# Shaping a minibinder for ribosomal protein L7ae

The target was 50S ribosomal protein L7ae from a Clostridiales bacterium: MPHPGRSLPKPGTGTDPMNRKRLIQALGLAQKAGAVIKGNEGVHDAVRQGKAKLVLLADNASDGSKKKLLTACAYYQIEIQTISLTKEELAAVLGSKTVCAAIALKNHEILKLIKKNLLFCPSYADK

We began with this 65-residue minibinder: MKYTIEAEMRRVDGRYIAVMVILRTPRGVLWRDPQGMARSEREARRLARRGMREMRRWVREAFAQ

A model of the two together, with the target as the first chain:
């Protein structure tokens, strides 16, 4: 498991920092490509209307926001993934003036790049 | 509603085990919730057990109506 003779990384987040940086970059590109729907109401509407292909949930979203989105995503069969960004960090990445507990991603070619940088992306990373 | 909850573990950088808890329905994966990184298999199992308990609670509260 750990390599002999290597020092451990510093205590910190529960996710891979490199994937986090790549995810942030991919989200910025997705926004520039027009593939991002932001905000609790916008995301909920996108899920109901079939415009959402994936919902990303900030790791510090309120229990109420999380429950509402999980319920909607279950009903409309939209995949949701919690990510290692706070709602404040997600807002900063997207240039939003208000905190952003969730985003919806449209069906767009950039979605493949985002999924590649989510933890446990494609099966070629077996195990 | 029929569902399963499972944990997946994946080695990261040769040092850590990333732990993900996954809610599946007959229609596919519904929710992926990262639980963090573990430094040992024992810690990974603890993260997985805790995460699975939490997800079961969420499923009961959110979907039982």
């Amino acid at each position: 498991m750990p390599h002999p003779g290597r020092s451990l990384p510093k205590p910190g987040t529960g996710t891979d920092p490199m994937n986090r940086k790549r995810l942030i970059q991919a989200l910025g590109l997705a926004q520039k490509a027009g593939a991002v729907i932001k905000g609790n109401e916008g995301v909920h509407d996108a899920v109901r209307q079939g415009k959402a292909k994936l919902v990303l949930l900030a790791d510090n979203a309120s229990d109420g926001s999380k429950k509402k989105l999980l319920t909607a995503c279950a009903y409309y069969q939209i995949e949701i993934q919690t990510i290692s960004l706070t709602k404040e960090e997600l807002a900063a990445v997207l240039g939003s003036k208000t905190v952003c507990a969730a985003i919806a991603l449209k069906n767009h070619e950039i979605l493949k790049l985002i999924k590649k940088n989510l933890l446990f992306c494609p099966s070629y990373a077996d195990k | 509603m029929k569902y399963t909850i499972e944990a997946e573990m994946r080695r990261v950088d040769g040092r850590y085990i990333a732990v993900m808890v996954i809610l599946r329905t007959p229609r596919g994966v519904l929710w992926r919730d990262p639980q963090g990184m573990a430094r040992s298999e024992r810690e990974a199992r603890r993260l997985a057990r805790r995460g699975m308990r939490e997800m079961r609670r969420w499923v009961r509260e959110a979907f039982a109506q």

The site combined a strand of the target (I80 to T82), a neighboring helix (D63 to A74) and a loop around F120. The binder's third strand paired with the target's, while binder residues W58, A62 and F63 met the helix, and R10, A18 and M20 met the loop.

Every structure and outcome here came from computation, and none was tested at the bench. Each step made substitutions in the template, the best design so far, and was compared with it.

## 1. Positions 15, 30 and 37

R15->Q/L30->Q/M37->V ranked worse. Binder L30, on the third strand, had rested against the target's C73 and A74. Glutamine kept the strand pairing but traded that packing for hydrogen bonds to the backbone of target C73 and I78, possibly a poor exchange on a nonpolar patch. The other two positions made little or no contact.

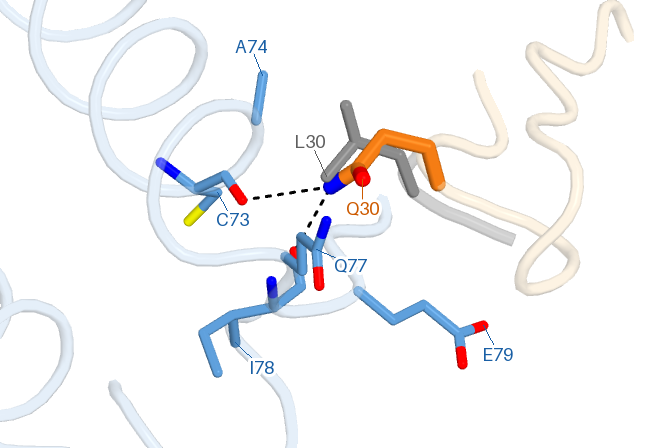
L30->Q near target C73, A74 and I78, with the old side chain in gray, the new one in orange and target residues in blue. Only one of the repeated predictions is pictured each time, with dashes for its possible hydrogen bonds; the description keeps to bonds found in a majority of the models.

## 2. Positions 8 and 16

E8->F/Y16->V left predicted affinity about unchanged. On the first strand, phenylalanine settled against the target's F120, which glutamate had only grazed; position 16 stayed clear. As the binder moved, it gained polar contacts but lost packing on target L119 and L70, so the effects may have cancelled. We kept the template.

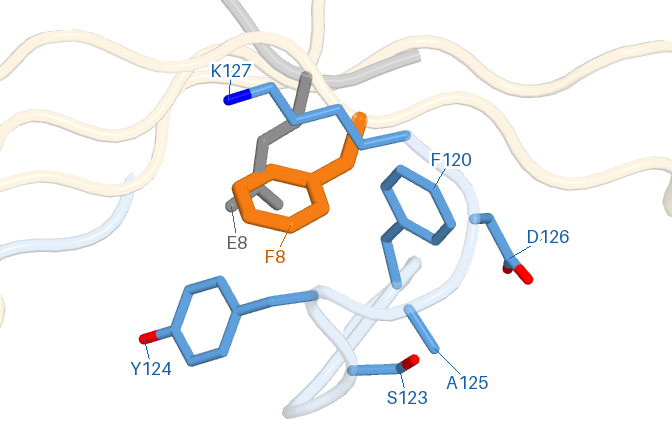
E8->F beside target F120, S123 and Y124.

## 3. Positions 12, 41 and 63

V12->L/E41->R/F63->K was expected to be a weaker binder. Of the three, only helix residue F63 had touched the target, covering its L70 and A74. Lysine made no lasting contact, so the loss of nonpolar cover was the likeliest cause.

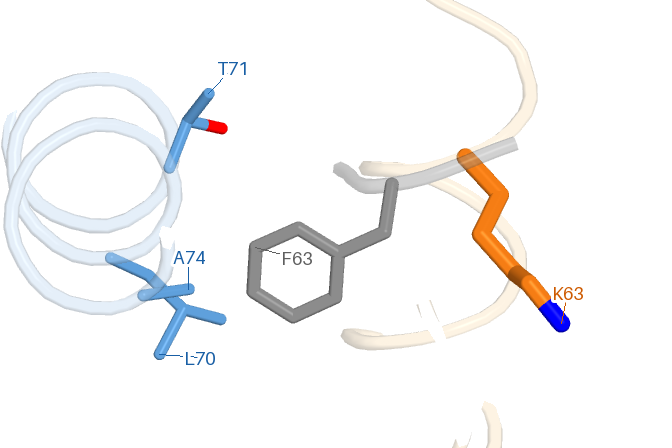
F63->K opposite target L70, T71 and A74.

## 4. Positions 20 and 27

M20->D/R27->Q underperformed in silico. The binder's M20, on the second strand, had lain against target L119 and F120, and the shorter aspartate reached neither. Loop position 27 still met target Q77, but the salt bridge from binder R32 to target E79 disappeared.

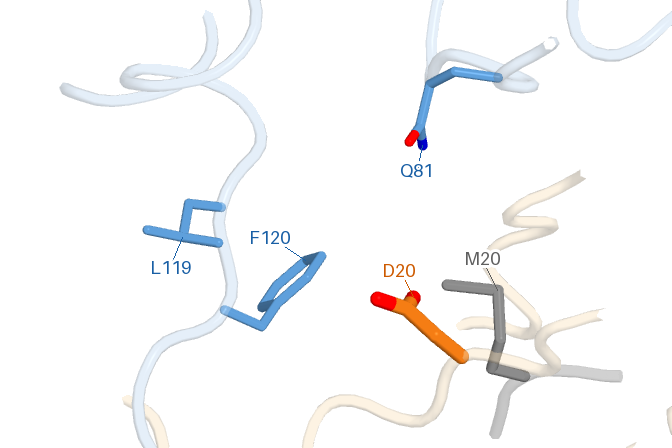
M20->D near target Q81, L119 and F120.

## 5. Positions 13 and 20

With D13->S/M20->S, predicted affinity decreased. Serine at binder position 20 also lost the target's L119 and F120, and the same salt bridge broke, suggesting that this position needed reach. The loop serine at 13 merely brushed target D16.

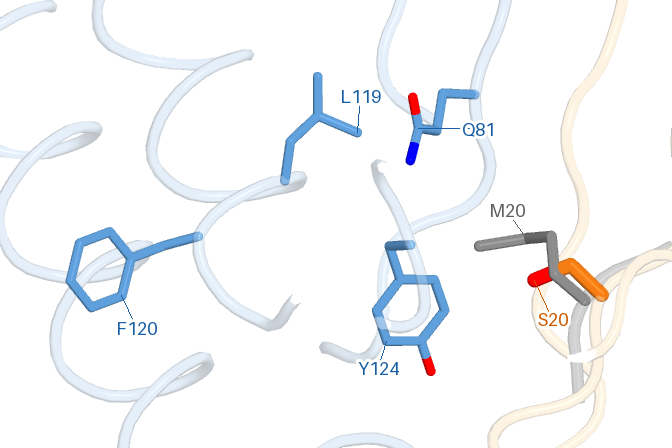
M20->S near target Q81, L119 and F120.

## 6. Positions 13 and 32

D13->E/R32->A was expected to reduce affinity. Alanine preserved the third strand's hydrogen bonds to target I80 and T82, but gave up arginine's salt bridge to target E79 and its packing against Q81. Since binder position 13 made no contact, the arginine side chain probably mattered.

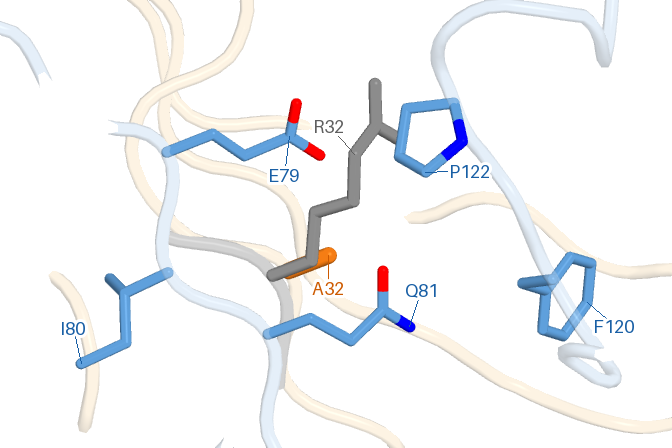
R32->A beside target E79, I80 and Q81.

## 7. Positions 18, 19 and 30

A18->R/V19->I/L30->V ranked below the template. Valine at binder position 30 held the target's A74 but no longer reached C73. On the second strand, bulky arginine only skimmed target F120, where alanine had fitted closely, and I19 made no contact. Either loss of packing could have contributed.

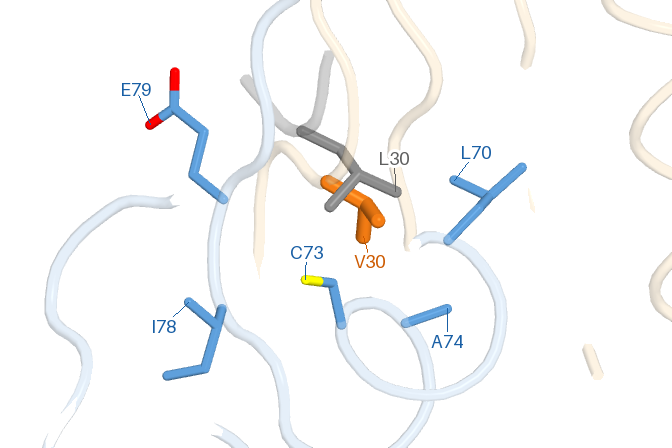
L30->V near target L70, C73 and A74.

## 8. Positions 8, 9 and 30

E8->L/M9->W/L30->I lowered predicted affinity. The binder's L8 and W9 found new partners in target S123 and P2. Isoleucine at 30 met target A74 and Q77 but, like valine, missed C73, perhaps because both branch close to the backbone. Packing on target L119 and L70 also thinned.

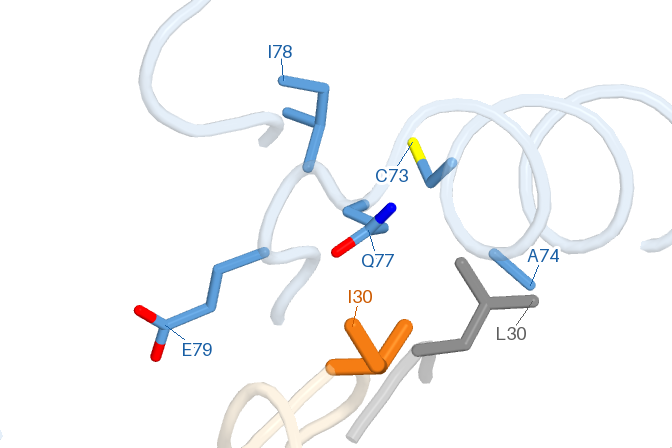
L30->I near target C73, A74 and Q77.

## 9. Positions 14 and 63

G14->A/F63->S underperformed in silico. Binder loop position 14 stayed away from the target, while the small, polar serine abandoned the target's L70 and A74. This echoed the lysine result and pointed to a need for a nonpolar side chain at 63.

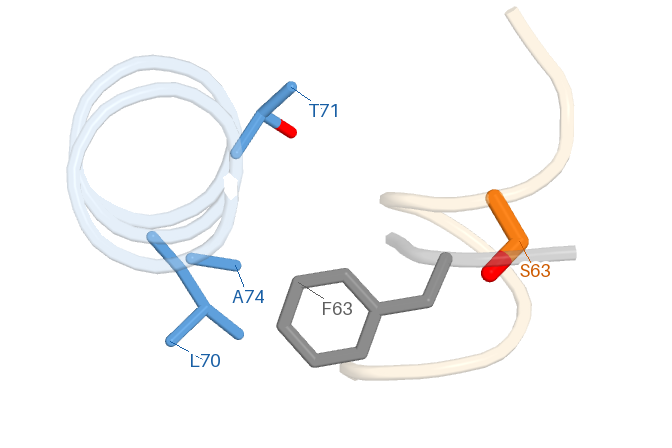
F63->S opposite target L70, T71 and A74.

## 10. Positions 29 and 61

V29->E/E61->A was expected to be a much weaker binder. On the third strand, V29 had leaned on the target's E79, and glutamate now put one negative charge beside another. Repulsion plausibly explained why binder R32 also lost its salt bridge to that residue. Helix position 61 only grazed target K67, before and after.

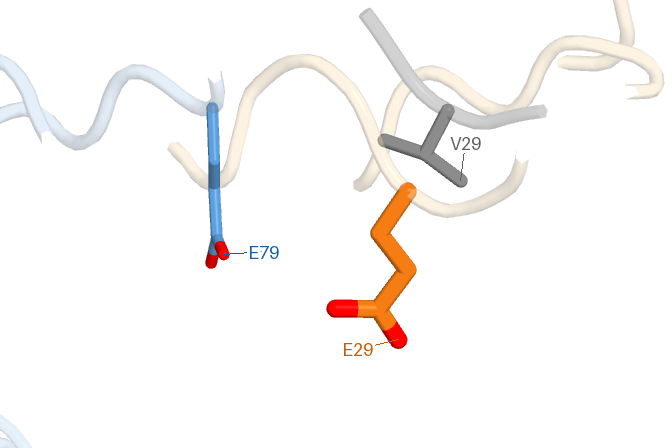
V29->E next to target E79.

## 11. Positions 12, 20 and 27

V12->R/M20->E/R27->N was expected to enhance affinity. The binder's R12 formed a hydrogen bond to the backbone of target L119, where valine had made no contact. E20 stayed against target F120 and hydrogen-bonded to Q81, apparently having the reach that aspartate and serine lacked. N27 still met target Q77, and binder E8 came to rest on target Y124. No substitution could be credited alone, and all three entered the new template.

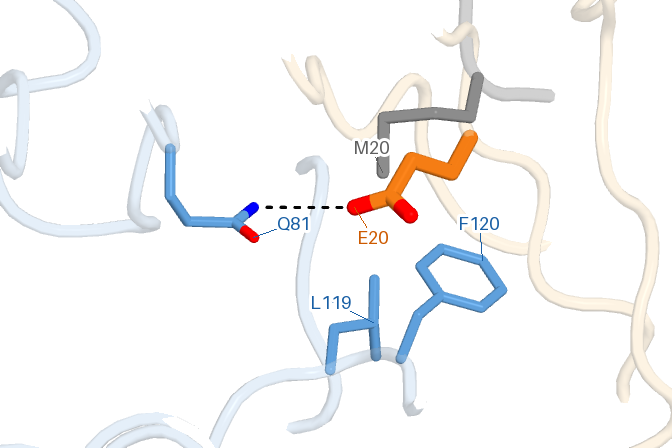
M20->E beside target Q81, L119 and F120.

## 12. Positions 6, 18 and 34

E6->Q/A18->P/P34->V ranked far worse than the updated template. All three strand positions lost their hold: 6 on the target's Y124, 18 on F120, and 34, largely, on T82. Proline lacks a backbone amide hydrogen and may have distorted the second strand, where binder E20 lost its bond to target Q81.

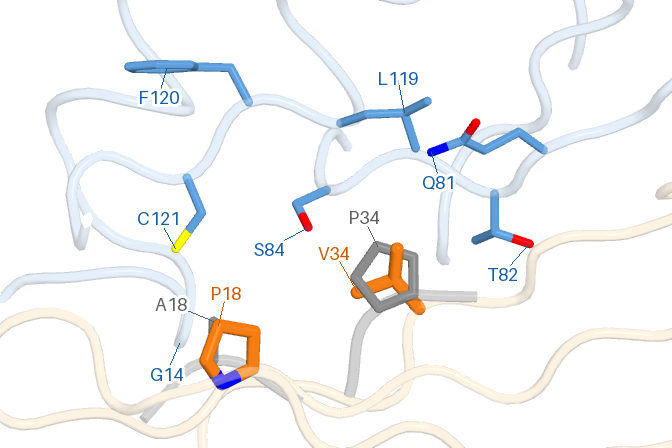
P34->V and A18->P near target T82, S84, F120 and C121.

## 13. Positions 16, 32 and 63

Y16->R/R32->H/F63->Y underperformed badly in silico. The complex could not be modelled reliably, so the new contacts were unknown. Histidine, shorter and mostly neutral, would be a poor stand-in for arginine opposite the target's E79, but that remained conjecture.

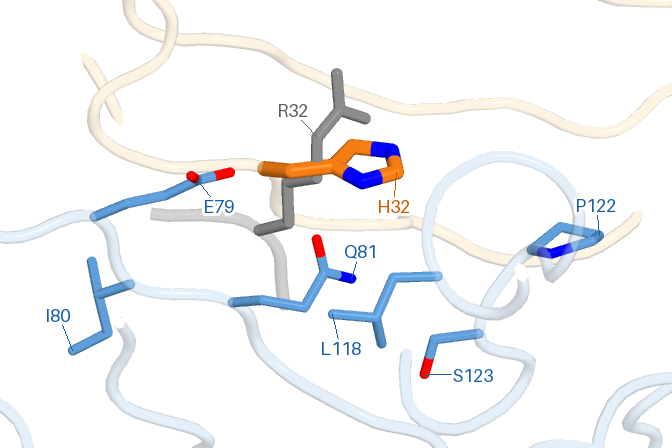
R32->H near target E79, I80 and Q81.

## 14. Positions 35, 43 and 62

With Q35->M/E43->H/A62->D, predicted affinity decreased sharply. The backbone of helix residue A62 had hydrogen-bonded to the target's T71. Aspartate lost that bond and only brushed target K67, despite their opposite charges. The other two positions had made little or no contact, suggesting a tight fit at binder position 62.

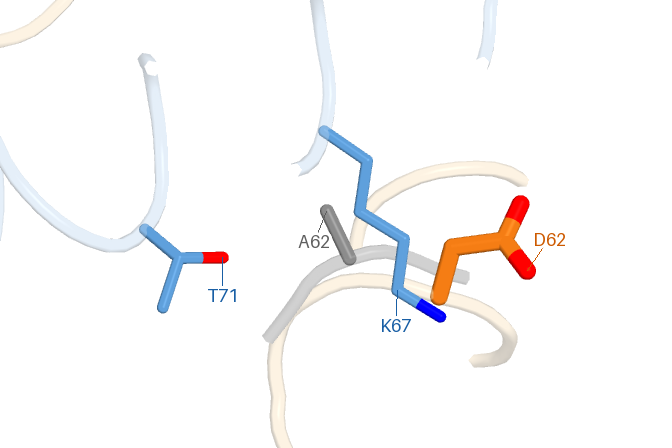
A62->D near target K67 and T71.

## 15. Positions 33 and 62

D33->F/A62->I ranked worse. This came despite added packing, from strand residue F33 onto the target's T82 and from I62 onto its L70 and T71. The backbone bond to target T71 vanished again, and binder F63 slipped off target L70. Extra bulk at 62 may have displaced the helix.

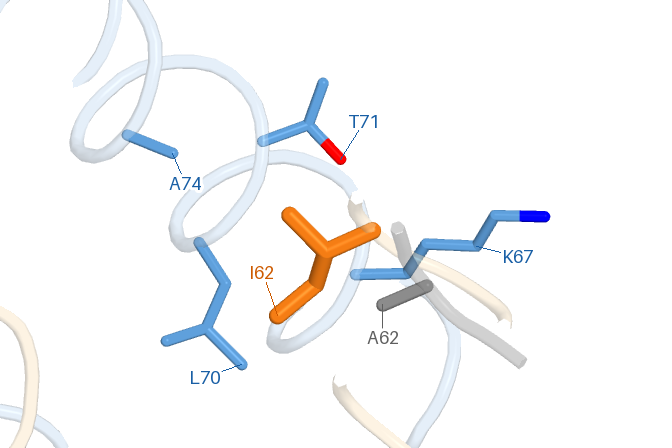
A62->I against target K67, L70 and T71.

## 16. Positions 8, 20 and 63

E8->M/E20->T/F63->Y was expected to reduce affinity greatly. Methionine left the target's Y124, and threonine, another short residue at 20, lost target Q81 and F120. Tyrosine kept target A74 but not L70 or T71, so even an added hydroxyl may have been unwelcome. The blame could not be divided.

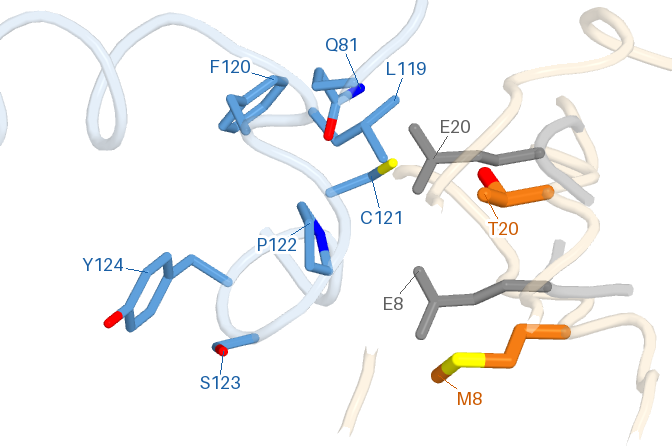
E8->M and E20->T near target Q81, F120, P122 and Y124.

## 17. Positions 8 and 30

E8->A/L30->M was expected to be a far weaker binder. Methionine retained leucine's contacts, including target C73 and A74, so these did not explain the drop. Alanine lost target Y124, and binder R10 and A18 came away from target F120, hinting that the trouble lay at that loop.

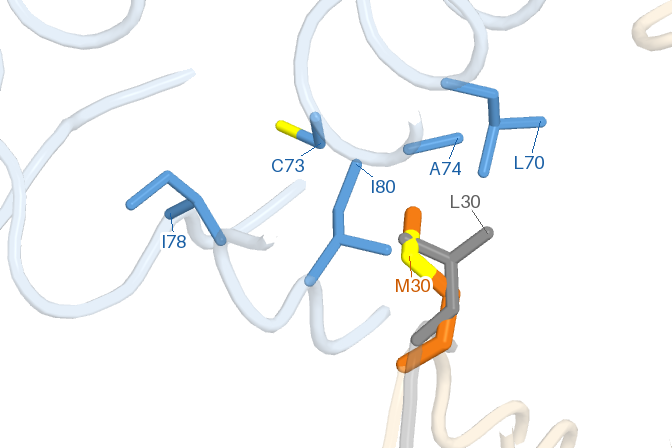
L30->M beside target C73, A74 and I80.

## 18. Positions 10 and 58

R10->E/W58->I outperformed the template by a wide margin in silico. Yet both positions touched less: first-strand E10 left the target's F120, and helix residue I58 kept target D63 but not K66 or K67. Binder E20 also lost its bond to target Q81. The binder resettled, bringing its M1 onto target A74, W31 onto L57 and D33 onto T82. Removing the bulky tryptophan may have allowed a better seating, though the two substitutions were never separated. Both were kept.

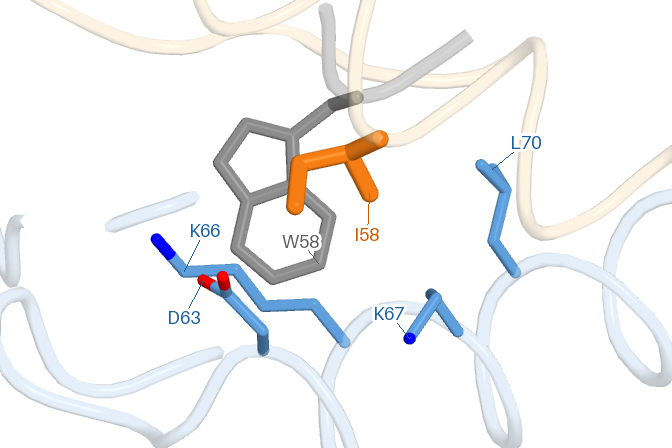
W58->I near target D63, K66, K67 and L70.

## What the target wants

The best design came from step 18, carried R10->E/V12->R/M20->E/R27->N/W58->I, and ranked far above the start: MKYTIEAEMERRDGRYIAVEVILRTPNGVLWRDPQGMARSEREARRLARRGMREMRRIVREAFAQ

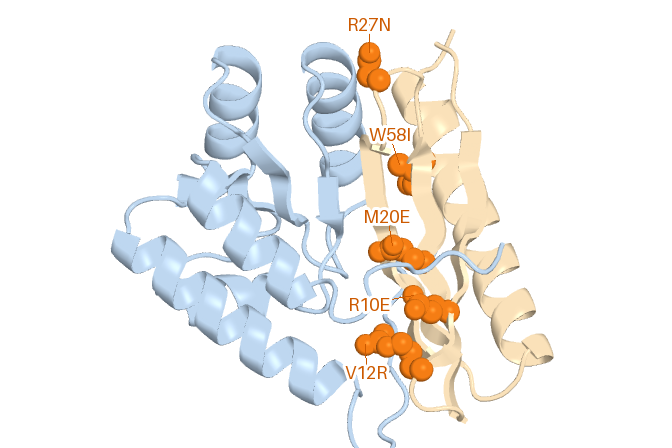
The whole final complex, with the target in pale blue, the binder in pale orange and side chains that differ from the start as orange spheres.

The predictions favored an interface built on the binder's third strand, with the backbones of L30 and R32 paired to the target's I80 and T82. Along it, they favored uncharged V29 and positive R32 facing target E79, leucine at 30 over target C73 and A74, and P34 against target T82. W31, never varied, lay against target L57, K66, L70 and I80.

On the binder's helix, they favored small A62 by the target's T71 and nonpolar F63 over its L70 and A74. Isoleucine at 58 was preferred to tryptophan, at least alongside E10, and in the confidently modelled final complex binder R57 and E61 formed salt bridges with target D63 and K67. R12 and E20 arrived with a predicted gain but were not among the final interface contacts, so their role was less certain.

The predictions argued against a negative charge facing the target's E79 and, in the binder, against losing R32, short side chains at 20, polar or β-branched ones at 30, larger ones at 18 or 62, and polar ones at 63. Since substitutions always came in groups, each of these preferences remained an inference.